The target was carbonic anhydrase from Leotiomyceta, possibly a single domain of the enzyme.

Target sequence: MAKALQASRAGTVVISCSDPRLNPYQVLGIDPNLRATMVRNAGGRVNEDVIKTLTVLQTIASPGTIAVMHHTDCGLTHVHDDDVKKALIKIAPEKEEAISSMKFGEIKNSVREDLELLRASPYINKDTQIVGLKYDINTGELSVVEERKSEL

Starting nanobody, numbered sequentially along the chain: QVQLVESGGGLVQAGGSLRLSCAASGFTSGTSTTHWYRQAPGKEREWVAAIQSRNGITHYADSVKGRFTISRDNAKNTVYLQMNSLKPEDTAVYYCNVIHISGGGNLYVYWGQGTQVTVSS

The two are predicted to dock like this:
Amino acid sequence: MAKALQASRAGTVVISCSDPRLNPYQVLGIDPNLRATMVRNAGGRVNEDVIKTLTVLQTIASPGTIAVMHHTDCGLTHVHDDDVKKALIKIAPEKEEAISSMKFGEIKNSVREDLELLRASPYINKDTQIVGLKYDINTGELSVVEERKSEL
Amino acid sequence: QVQLVESGGGLVQAGGSLRLSCAASGFTSGTSTTHWYRQAPGKEREWVAAIQSRNGITHYADSVKGRFTISRDNAKNTVYLQMNSLKPEDTAVYYCNVIHISGGGNLYVYWGQGTQVTVSS
Repeated sequence: MAKALQASRAGTVVISCSDPRLNPYQVLGIDPNLRATMVRNAGGRVNEDVIKTLTVLQTIASPGTIAVMHHTDCGLTHVHDDDVKKALIKIAPEKEEAISSMKFGEIKNSVREDLELLRASPYINKDTQIVGLKYDINTGELSVVEERKSEL
Repeated sequence: QVQLVESGGGLVQAGGSLRLSCAASGFTSGTSTTHWYRQAPGKEREWVAAIQSRNGITHYADSVKGRFTISRDNAKNTVYLQMNSLKPEDTAVYYCNVIHISGGGNLYVYWGQGTQVTVSS
């Protein structure tokens, strides 16, 4: 018998990397008429800004599913603060002191770590289904890393 | 309620062919991505092939490229895996996996129960 993950609410939010080679609509085969929201950043990471976006979406749309999708061979996951700062200083050398104090953080993490952040957050509805996806950008494999129904 | 029914497995001699089917029922409007996986005894599950229902794009693992063809009959909501030039190394339980996004925008993940493929030398 096929196992099913059922959302208790309408719509899906997909968190994925900003890598221009990745088209989440195409990867997931999403019909333009489907109710899906794409949240994209460097690395497809669950951070404080993503949590804020999700809380706004919960107020407006009440999504039933949050999917975290990480892809392989993402160059954005290997960027260090110093590399970013060196590039910024070339662009805006007069801002060197301000740039030196910036923090960009490590980008690479596992899908499971991001799922745990969502589950631990007191701001994410407990009824929301959380799904972890991994996409191999070189082969086209899309796999489920972890899926759970929200606890009652 | 959605069900996946795999079929087409069996015993075949090396060099032979089989066609596996993954029939989905209970889907409403929406889109899906279907994957075939296989697992031999004592080995980890291995990805084999994928097809997108909306755009028809296909992908294959290197180990099966040129020998296996994944296809979809949209009218029947069925995905096929045509397996040609079978080798003893292809012996495994084959599973279909469907990631479906419904017309309402909800994402669902389904697994079939598996169908046995045995290739004798």

All structures and effects on binding described here were computed by a prediction model, and none was measured in the laboratory.

## Round 1: Arg54Glu

Arg54Glu, in the nanobody's CDR2, was predicted to impair binding severely. Arg54 had rested against Asp31 in a target loop and formed a salt bridge with it, whereas the variant could not be placed reliably. Glutamate probably turned an attraction into a repulsion between two acids. The starting design remained the parent.

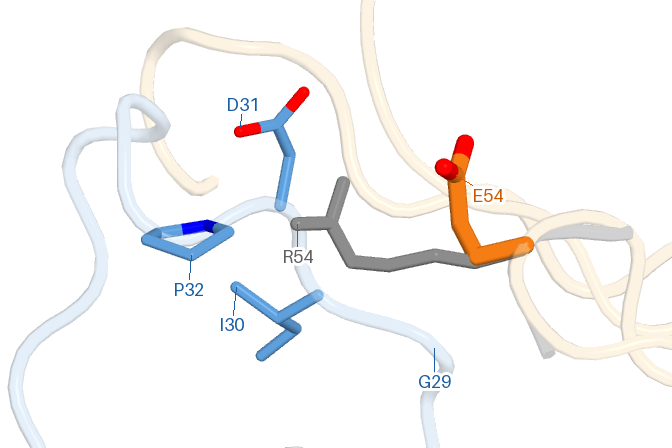
Arg54Glu laid onto the parent's pose near target Gly29 and Asp31, with the old side chain gray, the new one orange and target residues blue. Dashes in these pictures mark polar contacts in a single prediction; some don't hold up in repeat predictions, and the text doesn't count them.

## Round 2: Ile101Val

Shortening a CDR3 side chain with Ile101Val impaired predicted binding, and the substitution was dropped. Ile101 had lain against the target's Ile30 and Leu34. Valine is also hydrophobic but has one carbon fewer, so it may have fallen short of this patch, although the variant's structure was too uncertain to confirm that.

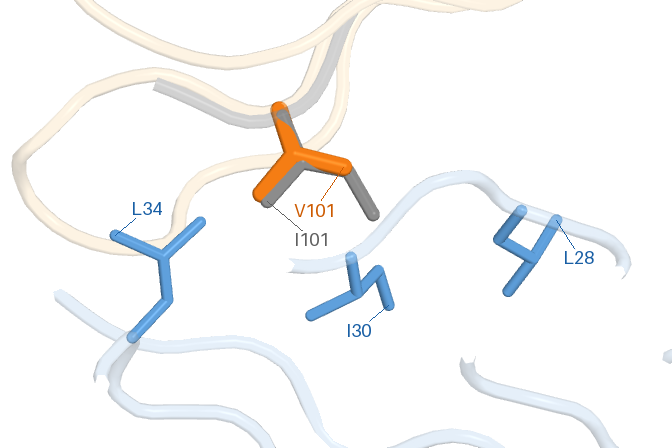
Ile101Val with target Leu28, Ile30 and Leu34.

## Round 3: Gln52Leu

The CDR2 substitution Gln52Leu was predicted to impair binding greatly and was rejected. Gln52 had hydrogen-bonded to the backbone of Gln26 and Val27 in a target helix. No dependable complex emerged with leucine, which is similar in size but lacks the amide, suggesting that this site needed a polar partner.

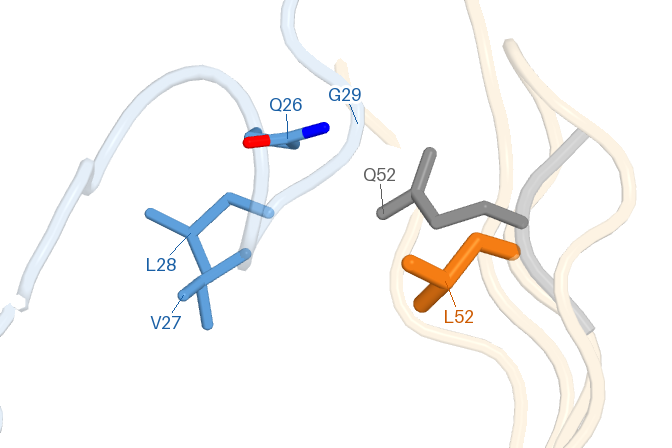
Gln52Leu beside target residues Gln26 through Gly29.

## Round 4: Val109Leu

Predicted binding was impaired by Val109Leu in CDR3, so the parent was retained. Val109 had touched the target's Val144 and Glu147. The variant's placement was uncertain, but the larger hydrophobic side chain may have fitted poorly beside them.

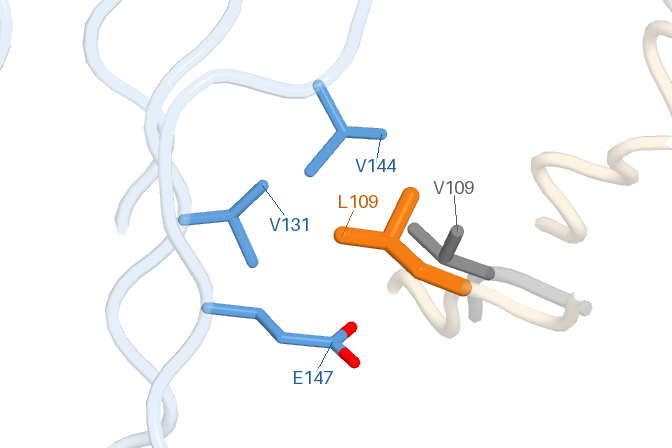
Val109Leu with target Val131, Val144 and Glu147.

## Round 5: Tyr110His

Tyr110His, at the next CDR3 position, was predicted to impair binding and was discarded. Tyr110 had made no consistent contact with the target, and the histidine variant had no well-defined binding position. The contacts did not explain the loss, though tyrosine may have helped to support the loop.

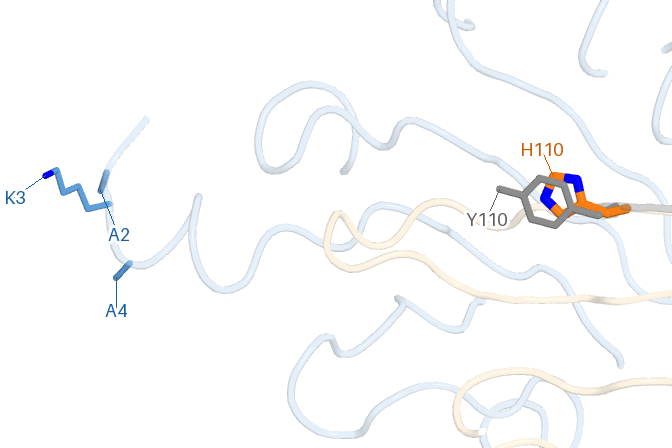
Tyr110His with target Ala2, Lys3 and Ala4.

## Round 6: Gly105Met

Gly105Met in CDR3 was predicted to improve binding, and the variant became the parent. Gly105 had hydrogen-bonded through its backbone to Thr12 in a target strand. Methionine kept that bonding and added contacts with the target's Gly11, Ile30, Leu34 and Ala36. Its flexible side chain plausibly helped in this parent by covering nonpolar surface that glycine could not reach.

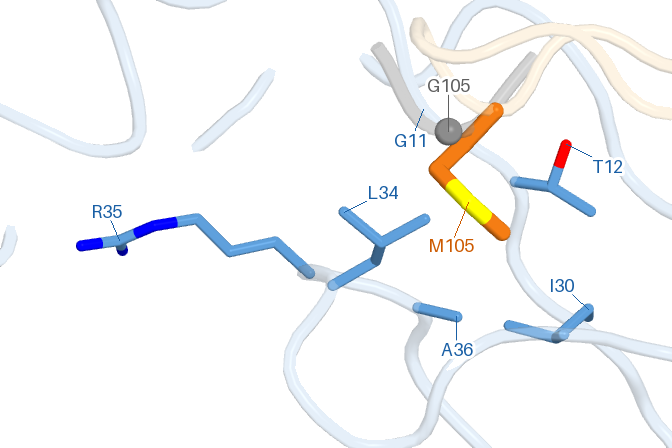
Gly105Met among target Gly11, Thr12, Ile30, Leu34 and Ala36.

## Round 7: Thr31Ile

A large impairment of binding was predicted for Thr31Ile in CDR1, which was not kept. The nanobody's Thr31 had sat against target Gly29 and hydrogen-bonded to its backbone. Isoleucine replaces the hydroxyl with a bulkier hydrocarbon group, so a lost bond and crowding were both possible causes. The variant yielded no trustworthy structure to distinguish them.

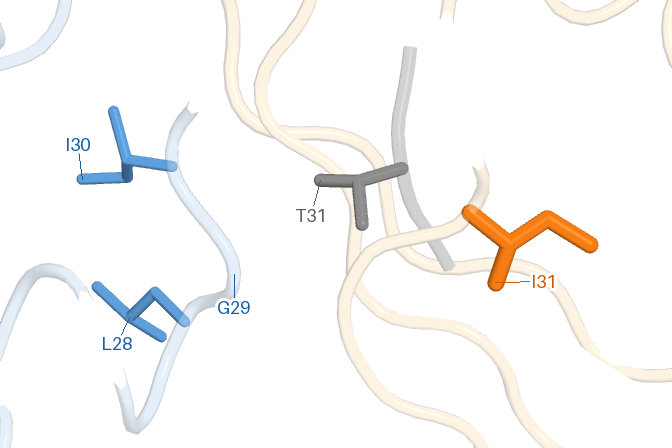
Thr31Ile next to target Leu28, Gly29 and Ile30.

## Round 8: Leu107Val

Leu107Val in CDR3 left predicted binding essentially unchanged, and the parent stood. Like leucine, valine contacted target Val131 and hydrogen-bonded through its backbone to Gln129, and it also touched Thr65. Elsewhere, nanobody Met105 lost its backbone-to-backbone bond with target Thr12, while nanobody Asn106 gained a hydrogen bond to Thr65. The target's strands appeared to accept either aliphatic side chain.

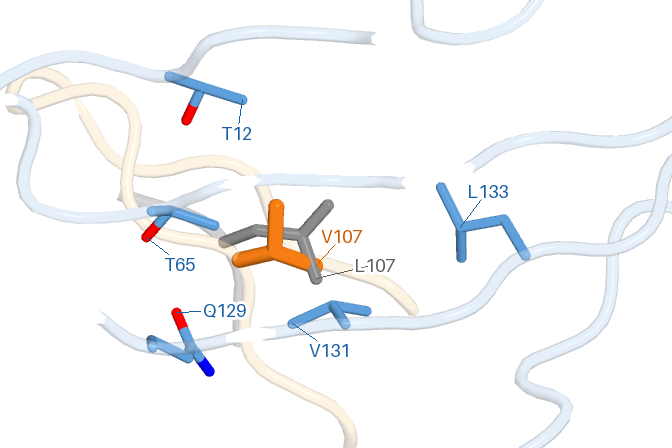
Leu107Val with target Thr12, Thr65, Gln129, Val131 and Leu133.

## Round 9: Val109Asn

With Val109Asn in CDR3, binding was predicted to improve, and this variant took over as the parent, retaining Met105. Both valine and asparagine contacted target Val144, so the local contacts did not account for the gain. Elsewhere, nanobody Tyr37, Ile99 and Met105 gained contacts with target Glu141, Ser143 and Thr12, respectively, although Met105 lost its backbone-to-backbone bond with Thr12. Given the earlier leucine result, a compact polar residue may have let the nanobody settle better.

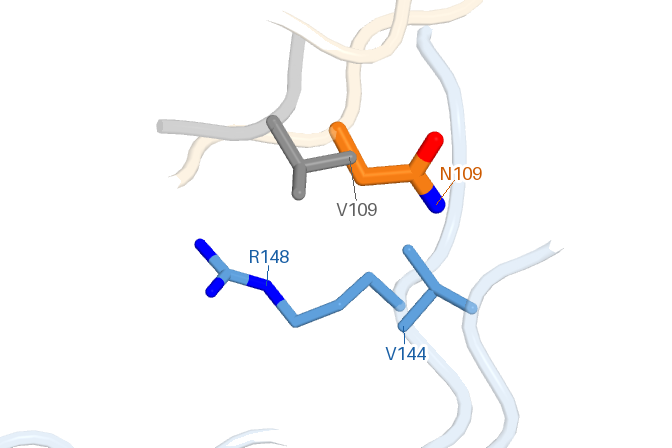
Val109Asn with target Val144 and Arg148.

## Round 10: Leu107Lys

Leu107Lys was predicted to impair binding strongly and was set aside. In the parent, nanobody Leu107 had lain on target Val131 and Leu133, with its backbone bonded to Gln129. Lysine only grazed Gln129, and the nanobody shifted, its Thr31 and Gln52 losing contact with target Gly29 and Gln52 losing a hydrogen bond to Leu28. A charged side chain was probably ill suited to the hydrophobic patch.

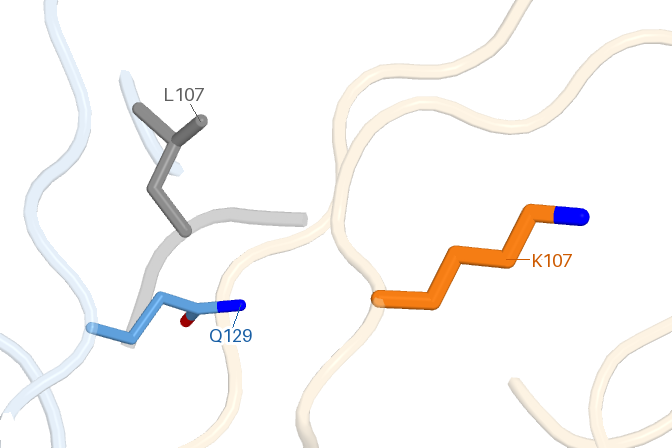
Leu107Lys near target Gln129, with the old nanobody laid onto the new pose.

## Round 11: Ile99Pro

Placing proline in CDR3 through Ile99Pro sharply impaired predicted binding, leaving the parent in place. Ile99 had covered Leu142, Ser143 and Val144 along a target strand, but no credible arrangement was found for the variant. Proline offers less hydrophobic reach, restricts the backbone and lacks an amide hydrogen, any of which could have disturbed the base of the loop.

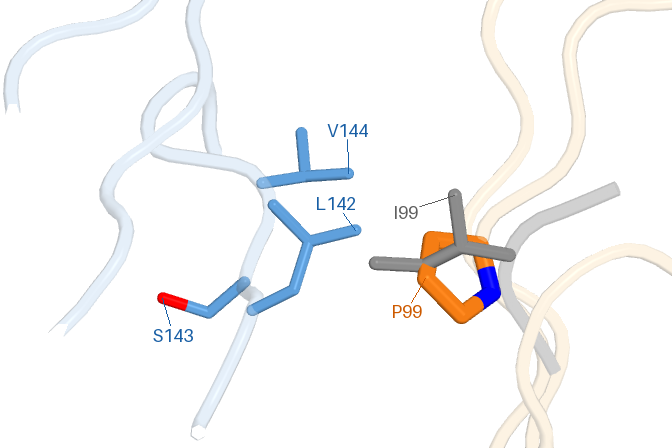
Ile99Pro laid onto the parent's pose beside target Leu142, Ser143 and Val144.

## Round 12: Leu107Asn

Leu107Asn was predicted to impair binding by a wide margin and was rejected. Leucine had contacted target Val131 and Leu133, whereas the asparagine variant could not be positioned with any certainty. Since valine had been tolerated and neither lysine nor asparagine had, hydrophobic character seemed to matter more here than exact size.

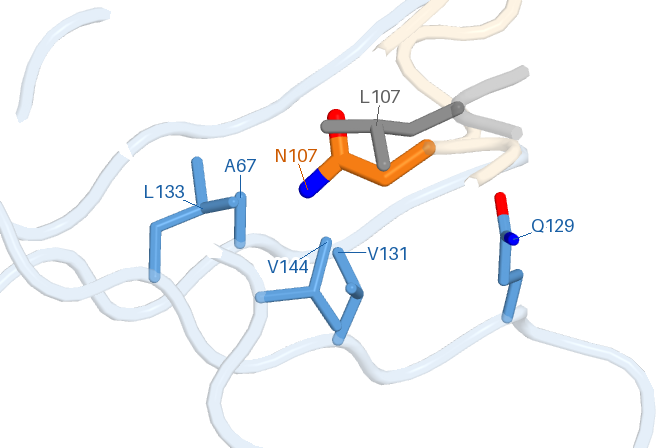
Leu107Asn laid onto the parent's pose near target Gln129, Val131 and Leu133.

## Round 13: His59Lys

No appreciable change in binding was predicted for His59Lys in CDR2, and the parent kept its histidine. His59 had touched target Thr139 and Gly140 and hydrogen-bonded to the Thr139 backbone. Lysine retained only the Gly140 contact, which suggested that the hydrogen bond contributed little.

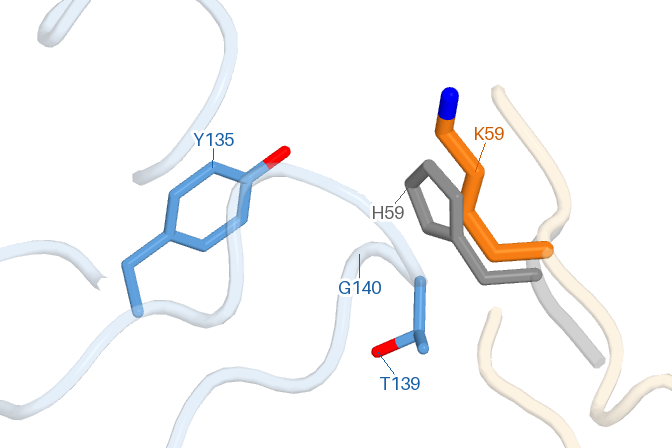
His59Lys with target Tyr135, Thr139 and Gly140.

## Round 14: Arg54Val

Arg54Val greatly impaired predicted binding and was not carried forward. Valine preserved the contact with target Gly29 but lost both the packing and the salt bridge with Asp31. Nanobody Gln52 gained a hydrogen bond to target Val27, while Met105 lost one to Thr65. Because neutral valine and acidic glutamate both fared badly, losing the positive partner for Asp31 was the likeliest shared cause.

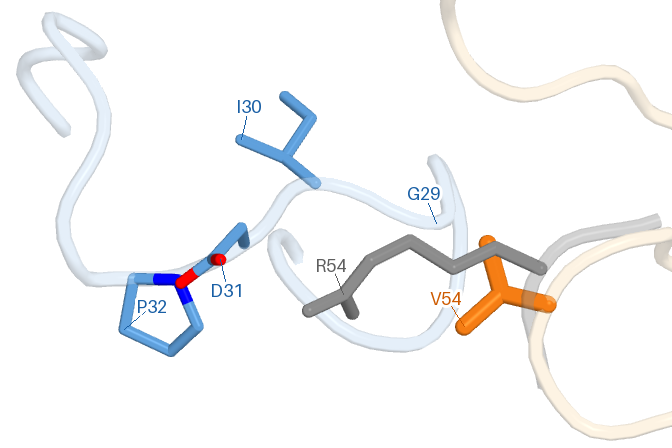
Arg54Val near target Gly29, Ile30, Asp31 and Pro32.

## Round 15: Met105Gly

Met105Gly, which restored the original residue, was predicted to improve binding and produced the new parent. Glycine gave up methionine's packing against target Gly11, Thr12 and Ile30 but kept the backbone hydrogen bonds to Thr12 and Thr65. Nanobody Thr31 gained a hydrogen bond to target Leu28 and contact with Leu34, and Gln52 gained contact with Leu28. Arg54 and Ile101 lost some packing.

Methionine had thus been favored alongside Val109, and glycine alongside Asn109. The two positions may have been coupled, although variability in the predictions could also have contributed.

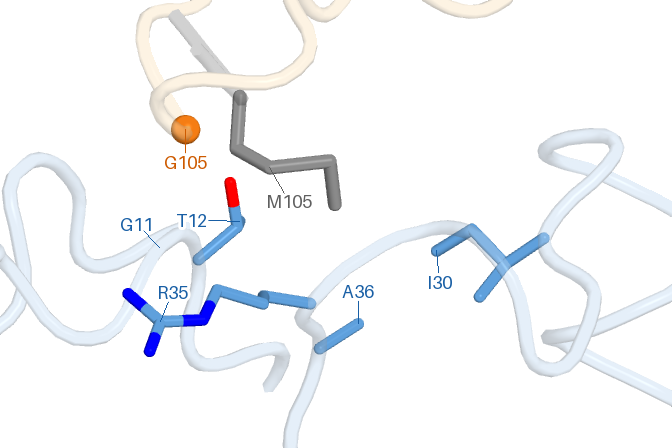
Met105Gly with target Gly11, Thr12, Ile30 and Ala36.

## Round 16: His35Arg

Binding was predicted to be heavily impaired by His35Arg in CDR1, so the parent was unchanged. His35 had lain against target Leu142 and hydrogen-bonded to its backbone. The variant gave no reliable complex, perhaps because the long, charged arginine could not fit so close to the strand.

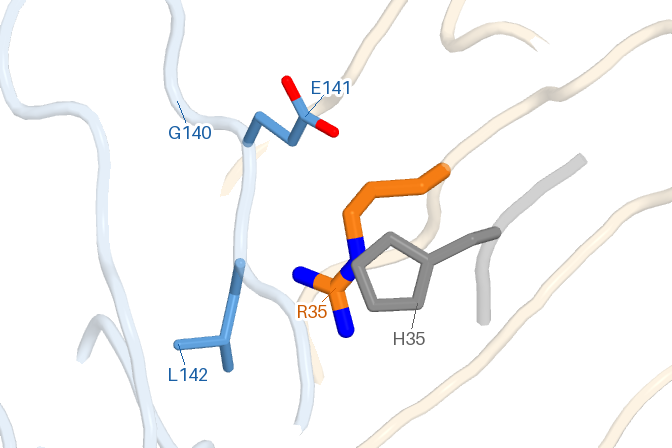
His35Arg beside target Gly140, Glu141 and Leu142.

## Round 17: Thr33Ile

Thr33Ile in CDR1 was predicted to impair binding severely and was discarded. Thr33 had only brushed target Val27 and Leu142. Isoleucine made contact with target Leu28, but the nanobody moved: its Thr31 and Gln52 lost their hydrogen bonds to the Leu28 backbone, and Thr31 lost contact with Leu34. The added bulk apparently displaced interactions worth more than the one it created.

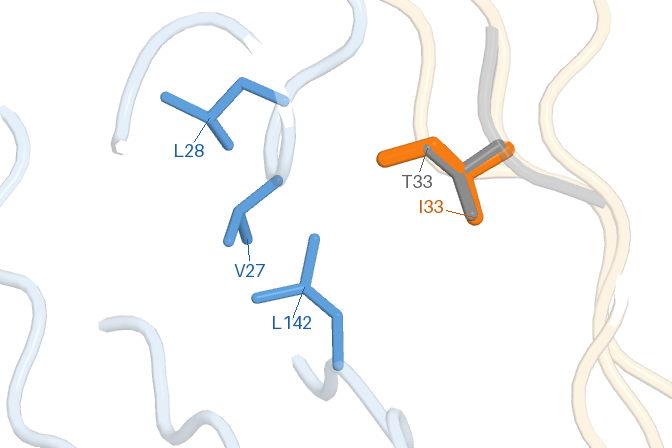
Thr33Ile with target Val27, Leu28 and Leu142.

## Final design and target preferences

The best design was the parent from round 15: QVQLVESGGGLVQAGGSLRLSCAASGFTSGTSTTHWYRQAPGKEREWVAAIQSRNGITHYADSVKGRFTISRDNAKNTVYLQMNSLKPEDTAVYYCNVIHISGGGNLYNYWGQGTQVTVSS

It was predicted to bind far better than the starting design, and its interface was modelled with confidence. Because position 105 had returned to glycine, Val109Asn was the only net substitution.

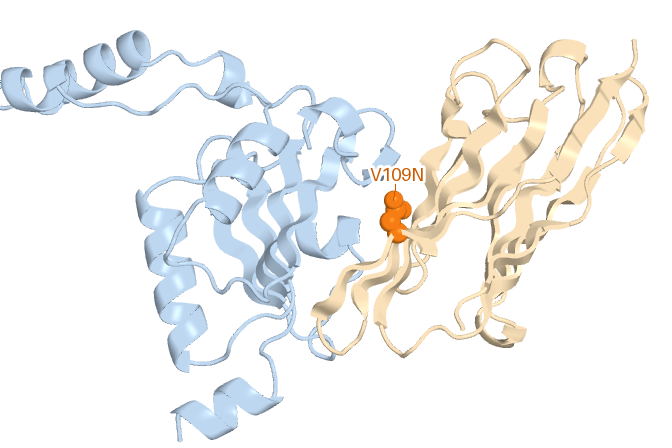
The final complex, with the target pale blue, the nanobody pale orange and the side chain that differs from the start shown as orange spheres.

Around the target's Gln26 to Leu34 segment, the predictions favored a positive arginine at nanobody position 54 to pair with Asp31, and polar Thr31 and Gln52 to bond with the target backbone. They also favored a small residue at position 33 and isoleucine over valine at 101.

Along the target's Thr139 to Val144 stretch, the preferred nanobody residues were His35 for bonding to the Leu142 backbone, hydrophobic Ile99, and asparagine at 109. Framework residues Tyr37 and Trp47 contacted target Glu141 but were never varied, and position 59 accepted histidine or lysine. The target's Val131 and Leu133 patch favored an aliphatic residue at 107. Position 105 supplied backbone hydrogen bonds, with glycine preferred once Asn109 was present.

The predictions argued against removing the charge at nanobody position 54, placing larger or purely nonpolar residues at 31, 33 or 52, and putting polar or charged residues at 107. Arginine at 35, proline at 99, leucine at 109 and histidine at 110 were also disfavored.